Designing a minibinder against a DUF465 domain-containing protein

The target was a DUF465 domain-containing protein from Alphaproteobacteria.

Target sequence: MAAPHAIHEEFPEDGTLIHRLKVSDSRFARLLEDYDAVNDEVAGAESRQTPMSEEAEAELRRKRTALKDEIARMLATARG

Starting binder sequence: SVEAIARAIREMRAARSAEGVADALEKIEKVKSLADKRRLYQMLLDLGELIDDKLTISTMRSWIAKVDAQS

The predicted pose of the binder on its target:
Amino acid sequence: MAAPHAIHEEFPEDGTLIHRLKVSDSRFARLLEDYDAVNDEVAGAESRQTPMSEEAEAELRRKRTALKDEIARMLATARG
Amino acid sequence: SVEAIARAIREMRAARSAEGVADALEKIEKVKSLADKRRLYQMLLDLGELIDDKLTISTMRSWIAKVDAQS
Repeated sequence: MAAPHAIHEEFPEDGTLIHRLKVSDSRFARLLEDYDAVNDEVAGAESRQTPMSEEAEAELRRKRTALKDEIARMLATARG
Repeated sequence: SVEAIARAIREMRAARSAEGVADALEKIEKVKSLADKRRLYQMLLDLGELIDDKLTISTMRSWIAKVDAQS
């Protein structure tokens, strides 16, 4: 099952820009990798494939939100 | 042109590289035929699957589904 909150779903109108920045900006590429890794951890916890405390799960969700916000800022800057 | 875009995607496939995907997507957006768009997106999906590029795979599956919903 595809993980919910995939980056292309979170920014549905920025698909082309995301692909461009991934290639041209190594910091952006790293942010995408970090986001995907955290999102996979959250999806694992939500499906109960990876048991963890409510506090640990909440921390992962906060981390995902922080990464998404940073990605959003870079997308906004690239749009001009 | 549709043929020029298809050729560029075949070159990316030969190179095993997703570096040109954004350029291709920009050109595909200007294509008027939904059938041609779908075919070109499918070529990009095939590329993503060949090189195991998650972003390309997930994006193209979503965009193909949107085209199918419009037809």

All structures and binding outcomes described here were predicted computationally, not measured.

The first design carried Leu25Phe, in the binder's second helix, and its predicted affinity was lower than that of the starting binder. Leucine had rested against the target's Thr16 and His19, whereas phenylalanine lay against Gly15 and Thr16. Binder Thr59 picked up target His8, but binder Trp63 lost Gly15. The rigid ring probably fitted poorly here, and leucine stayed.

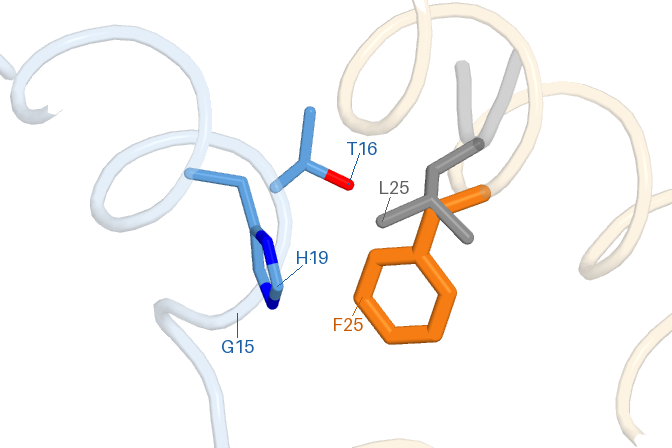
Leu25Phe near target Gly15, Thr16 and His19, with the old side chain in gray, the new one in orange and target residues in blue. The close-ups each come from a single predicted structure, whose polar contacts are dashed; some don't hold up in repeat predictions, and the text doesn't count them.

Thr56Gly, in the binder's fourth helix, was predicted to destabilize the complex. Both residues only grazed target His19. Binder Ser58 gained a hydrogen bond to target His8, while Thr59 lost its bond to His19. Glycine may have loosened the helix without offering any surface in return.

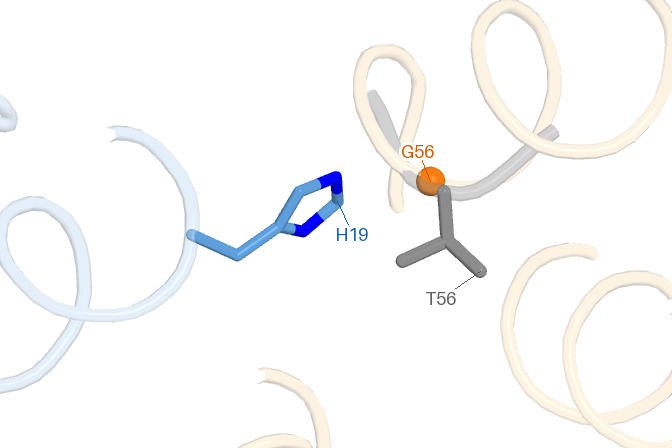
Thr56Gly beside target His19.

One position earlier, Leu55Ile had a negative predicted effect. Leucine had nestled against the target's Ile18 and His19; isoleucine kept His19 but exchanged Ile18 for Leu32, and binder Thr59 again lost its hydrogen bond. The two side chains are equally hydrophobic, so shape was the likely problem.

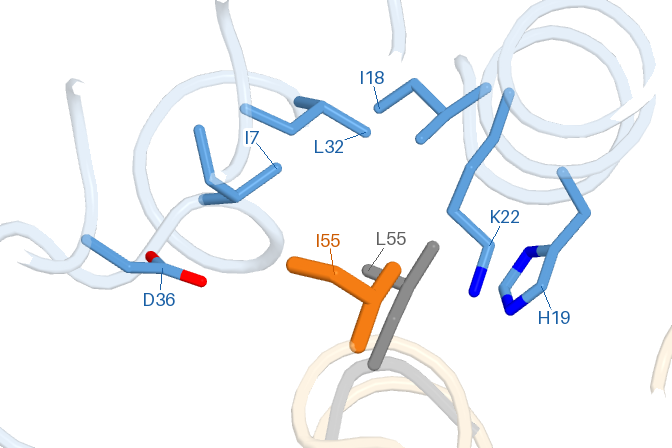
Leu55Ile among target Ile7, Ile18, His19, Lys22, Leu32 and Asp36.

Pairing Glu19Tyr with Leu25Met left predicted affinity about the same, and neither was kept. In the loop before the binder's second helix, tyrosine leaned on target Val23 as glutamate had. Methionine held on to target His19 but traded Thr16 for Gly15, which binder Trp63 no longer touched. The replacements may each have been neutral, or may have offset one another.

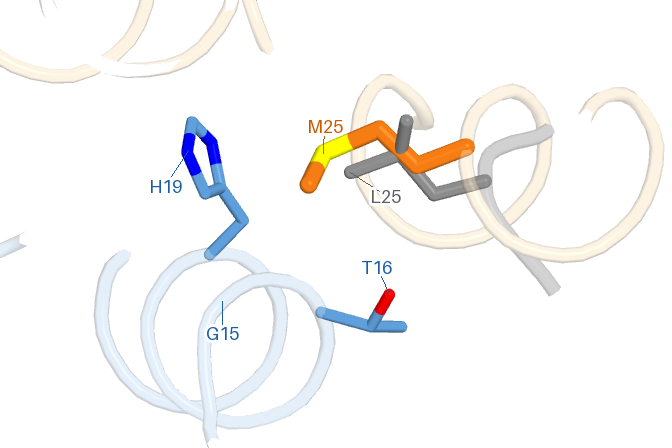
Leu25Met near target Gly15, Thr16 and His19.

With Thr56Leu, predicted affinity was higher. Where threonine had scarcely reached target His19, leucine sat against it. Binder Leu55 also gained target Ile7 and binder Ser58 formed a hydrogen bond to His8, although binder Ala22 lost His19. A longer, nonpolar side chain that favors helices plausibly covered the histidine ring better. This became the best design so far.

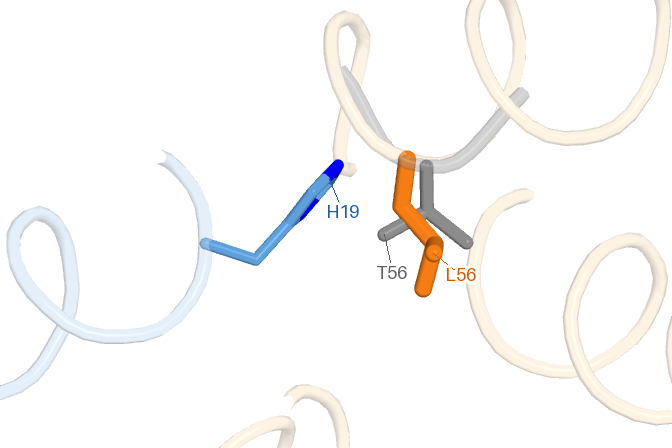
Thr56Leu beside target His19.

Changing that residue again, with Leu56Glu, was predicted to destabilize the complex. Glutamate made only glancing contact with target His19, and binder Thr59 lost its hydrogen bond there, though Ala22 regained its contact. This suggested that nonpolar surface, more than length, was what leucine had supplied.

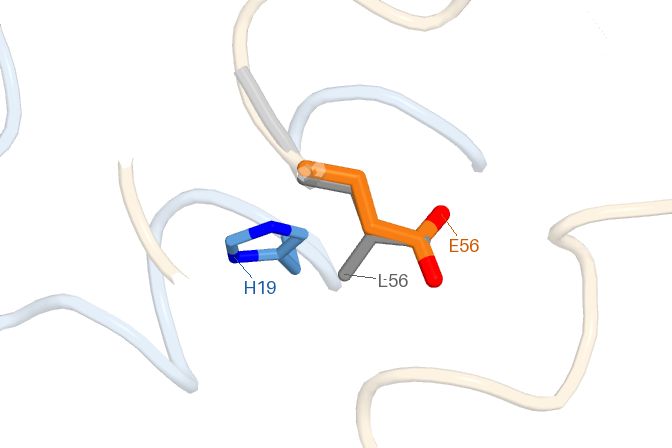
Leu56Glu beside target His19.

The predicted effect of Leu55Asp was strongly negative. In the best design so far, this leucine lay against the target's Ile7 and His19; with aspartate, the binder could not be placed reliably on the target. Putting a short, charged side chain into a largely hydrophobic site was the probable cause.

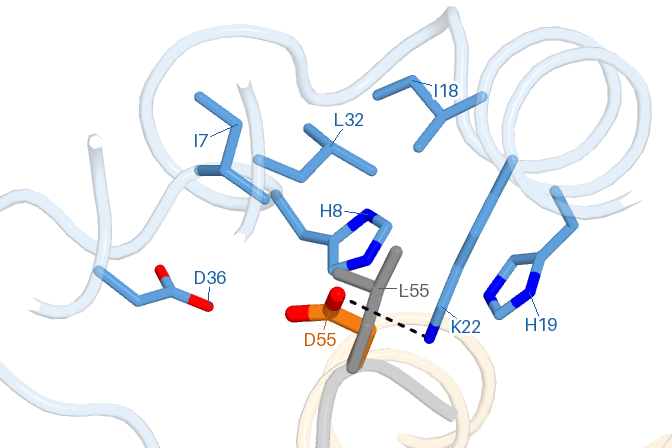
Leu55Asp with target Ile7, His8, Ile18, His19, Lys22, Leu32 and Asp36.

Lys54Glu, a charge reversal in the fourth helix, made little difference to predicted affinity. Lysine had formed a salt bridge with target Asp40, while glutamate found no consistent partner. The bridge apparently contributed little, as is common for ion pairs exposed to water. Lysine was retained.

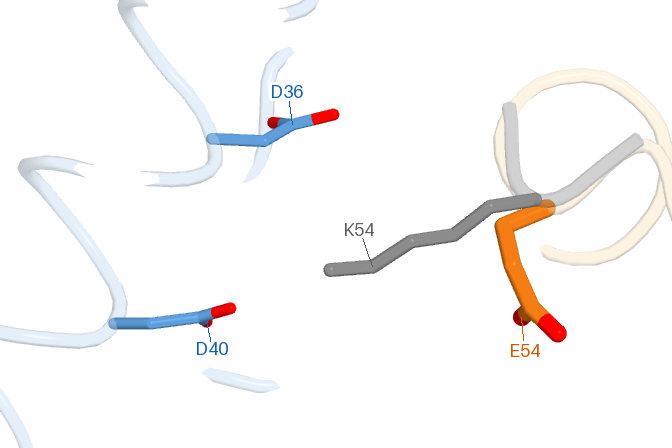
Lys54Glu near target Asp36 and Asp40.

The next design combined Asp53Glu and Ser58Gly, and was predicted to stabilize the complex. In the loop before the fourth helix, glutamate preserved aspartate's salt bridge to target Lys22. Glycine bonded to target His8 through its backbone, taking over from serine's hydrogen bond, and binder Ala22 returned to His19. A longer acid might reach the lysine more easily, and glycine might allow a closer approach, but their contributions could not be separated. Both were carried into the new best design so far.

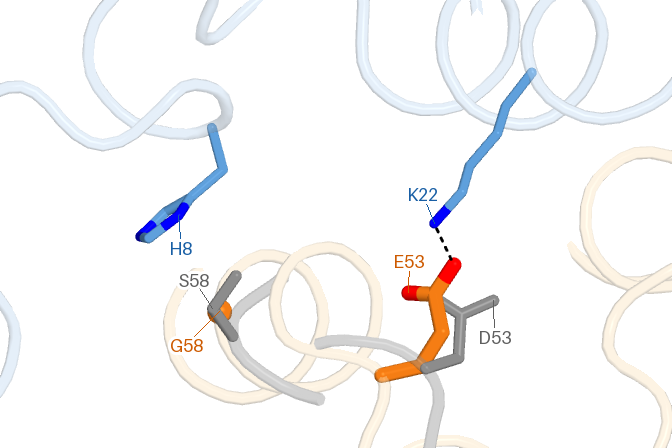
Ser58Gly and Asp53Glu with target His8 and Lys22.

Ala18Pro together with Gly58Val gave lower predicted affinity. Proline, in the loop before the second helix, made fuller contact with target Val23 than alanine had. Valine pressed against target His8 in place of the backbone hydrogen bond. Meanwhile, binder Ala22 and Leu25 lost His19, and Lys54 lost its bridge to Asp40. Either a stiffer loop or added bulk at position 58 could have disturbed the fit.

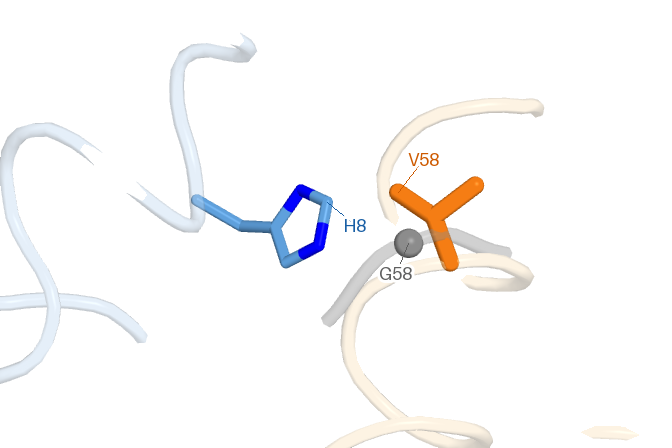
Gly58Val beside target His8.

For Ala18Ile, the predicted effect was positive. Alanine had only brushed target Val23, but isoleucine settled against both Val23 and Lys22, with no contacts lost elsewhere. It probably extended the hydrophobic interface across the valine and the aliphatic part of the lysine. The replacement was kept, giving a new best design so far.

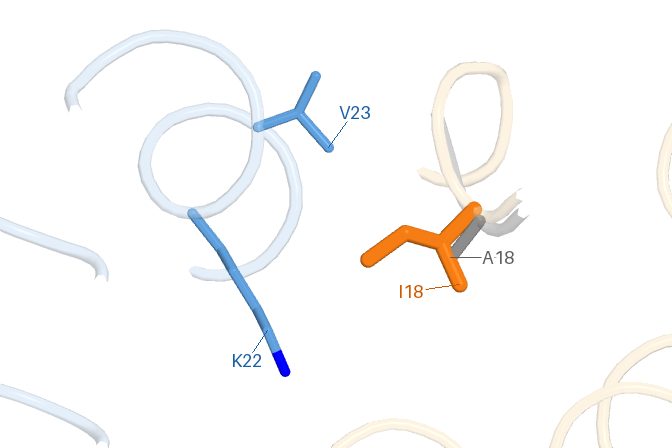
Ala18Ile beside target Lys22 and Val23.

Leu55Asp was then tried on this background, and predicted affinity was lower, though the drop was less severe than before. Leucine had been touching the target's Ile7, Ile18 and His19. Aspartate gave these up for a salt bridge with Lys22, which also left it close to the negatively charged Asp36. The ion pair apparently could not make up for the lost packing and the repulsion.

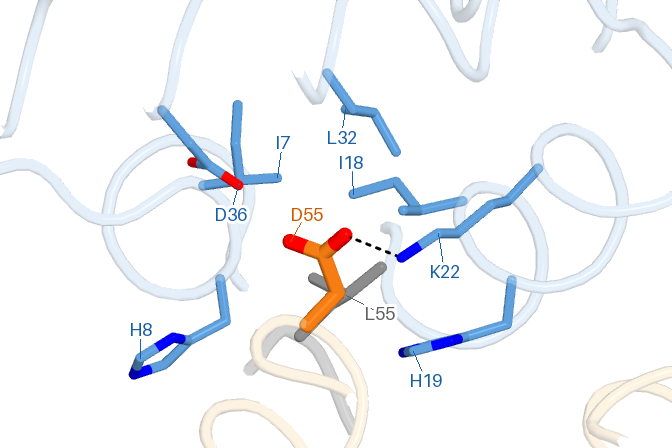
Leu55Asp among target Ile7, His8, Ile18, His19, Lys22, Leu32 and Asp36.

At the same position, Leu55Tyr was predicted to destabilize the complex greatly. Tyrosine kept the target's Ile7 and His19 but missed Ile18, and the backbone of binder Gly58 lost its bond to His8. Binder Glu53 and Lys54 gained packing against target Lys22 and Asp36, respectively. The ring may have been too bulky for the site, although the contacts alone did not account for so large a loss.

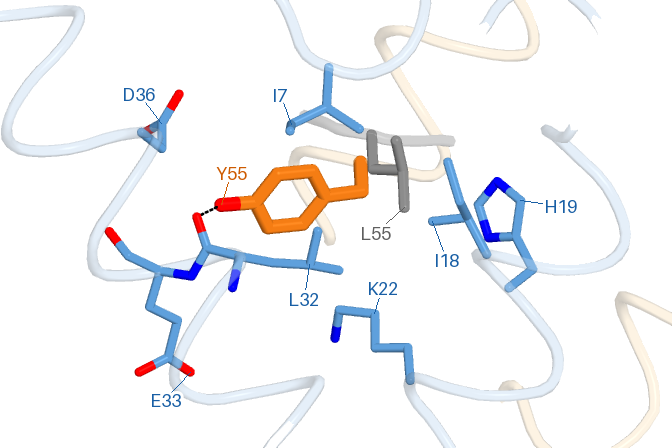
Leu55Tyr among target Ile7, Ile18, His19, Lys22, Leu32, Glu33 and Asp36.

Back in the second helix, Glu26Asp was essentially neutral in the prediction. The shorter acid no longer rested on target Thr16 but maintained the salt bridge with Arg20, so the threonine contact seemed dispensable. Glutamate remained in place.

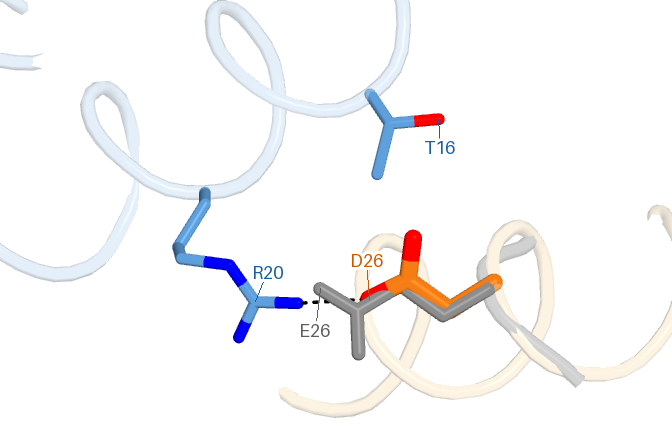
Glu26Asp near target Thr16 and Arg20.

Predicted affinity was far lower when Glu19Thr was combined with Leu56Arg. The original residues had lain against target Val23 and His19, respectively, and the new design had no dependable binding geometry. A charged arginine may have suited position 56 poorly, as glutamate had, but the loop replacement could also have been responsible.

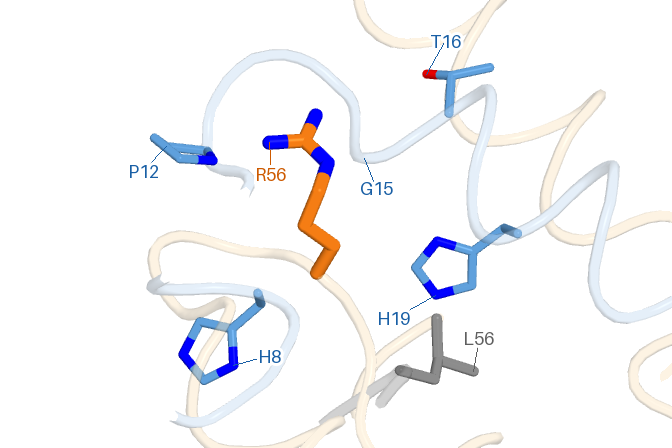
Leu56Arg laid onto the earlier design's pose, near target His8, Pro12, Gly15, Thr16 and His19.

Glu19Ile with Glu26Leu also had a strongly negative predicted effect. Binder Glu19 had touched target Val23, and Glu26 had met Thr16 and Arg20; without them, no convincing complex emerged. Leucine could not pair with the arginine as either acid had, which was one plausible cause, but the effect of isoleucine was not isolated.

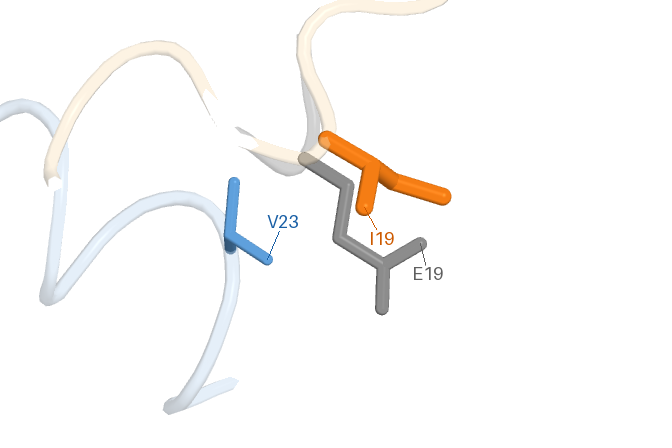
Glu19Ile laid onto the earlier design's pose, beside target Val23.

A design with Glu19Asn and Glu53Asn was predicted to be much less stable in complex with the target. The glutamates had provided the contact with target Val23 and the salt bridge to Lys22, and with the neutral amides the binder's placement became uncertain. Losing negative charge near the target's basic residues may have mattered, though neither replacement could be blamed individually.

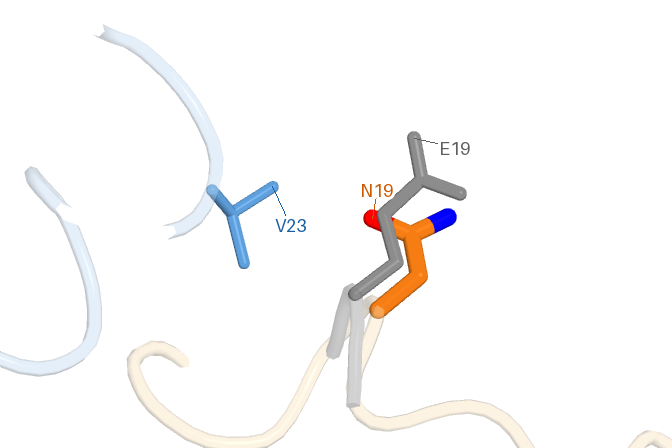
Glu19Asn laid onto the earlier design's pose, beside target Val23.

Glu53Val, made on its own, lowered predicted affinity sharply. The salt bridge to target Lys22 disappeared, valine made no lasting contact, and the binder shifted on the target. Since both aspartate and glutamate had formed that bridge, an acid here probably helped to fix the binder's position.

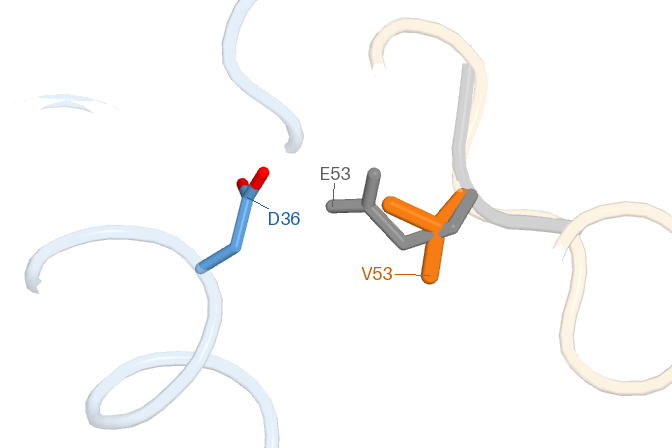
Glu53Val near target Asp36, with the old binder laid onto the new pose.

With Lys54His, predicted affinity was about unchanged. Histidine gave up the salt bridge to target Asp40 and made no regular contact of its own. As with glutamate at this position, the loss seemed to cost little, and the replacement was not adopted.

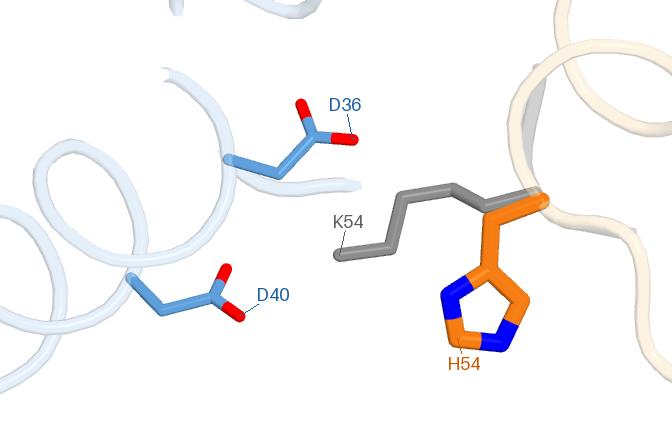
Lys54His near target Asp36 and Asp40.

The best design overall was therefore the one carrying Ala18Ile, Asp53Glu, Thr56Leu and Ser58Gly. Its predicted affinity was far higher than that of the starting binder, and its interface was modelled with confidence.

Final binder sequence: SVEAIARAIREMRAARSIEGVADALEKIEKVKSLADKRRLYQMLLDLGELIDEKLLIGTMRSWIAKVDAQS

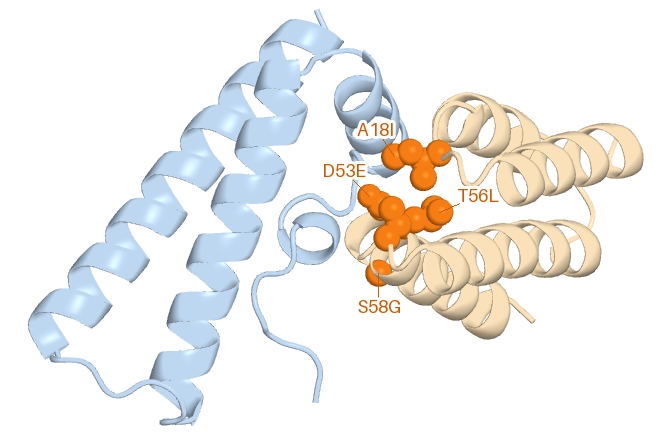
The final complex, with the target in pale blue, the binder in pale orange and side chains that differ from the start as orange spheres.

Taken together, the predictions favored a binder that surrounded target His19 with mostly nonpolar side chains, supplied here by Val21, Leu25, Leu55, Leu56 and Thr59. Binder position 55, which also met the target's Ile7 and Ile18, was particularly selective: leucine did better than isoleucine, aspartate or tyrosine. Leucine was also preferred to threonine or glutamate at position 56, and to phenylalanine at 25. Isoleucine at binder position 18 usefully covered target Lys22 and Val23. Glycine at 58 offered its backbone to target His8, although its benefit was seen only alongside Asp53Glu.

Around this core, the predictions favored an acid at binder position 53 for target Lys22, and were consistent with keeping one of either length at 26 for Arg20, which binder Asp23 also bridged in the final design. Position 54 tolerated losing its bridge to target Asp40. The role of binder Glu19 remained unresolved, because it was never replaced alone. What the predictions argued against was charge at positions 55 and 56, glycine at 56, aromatic bulk at 25 and 55, and removal of the acid facing target Lys22.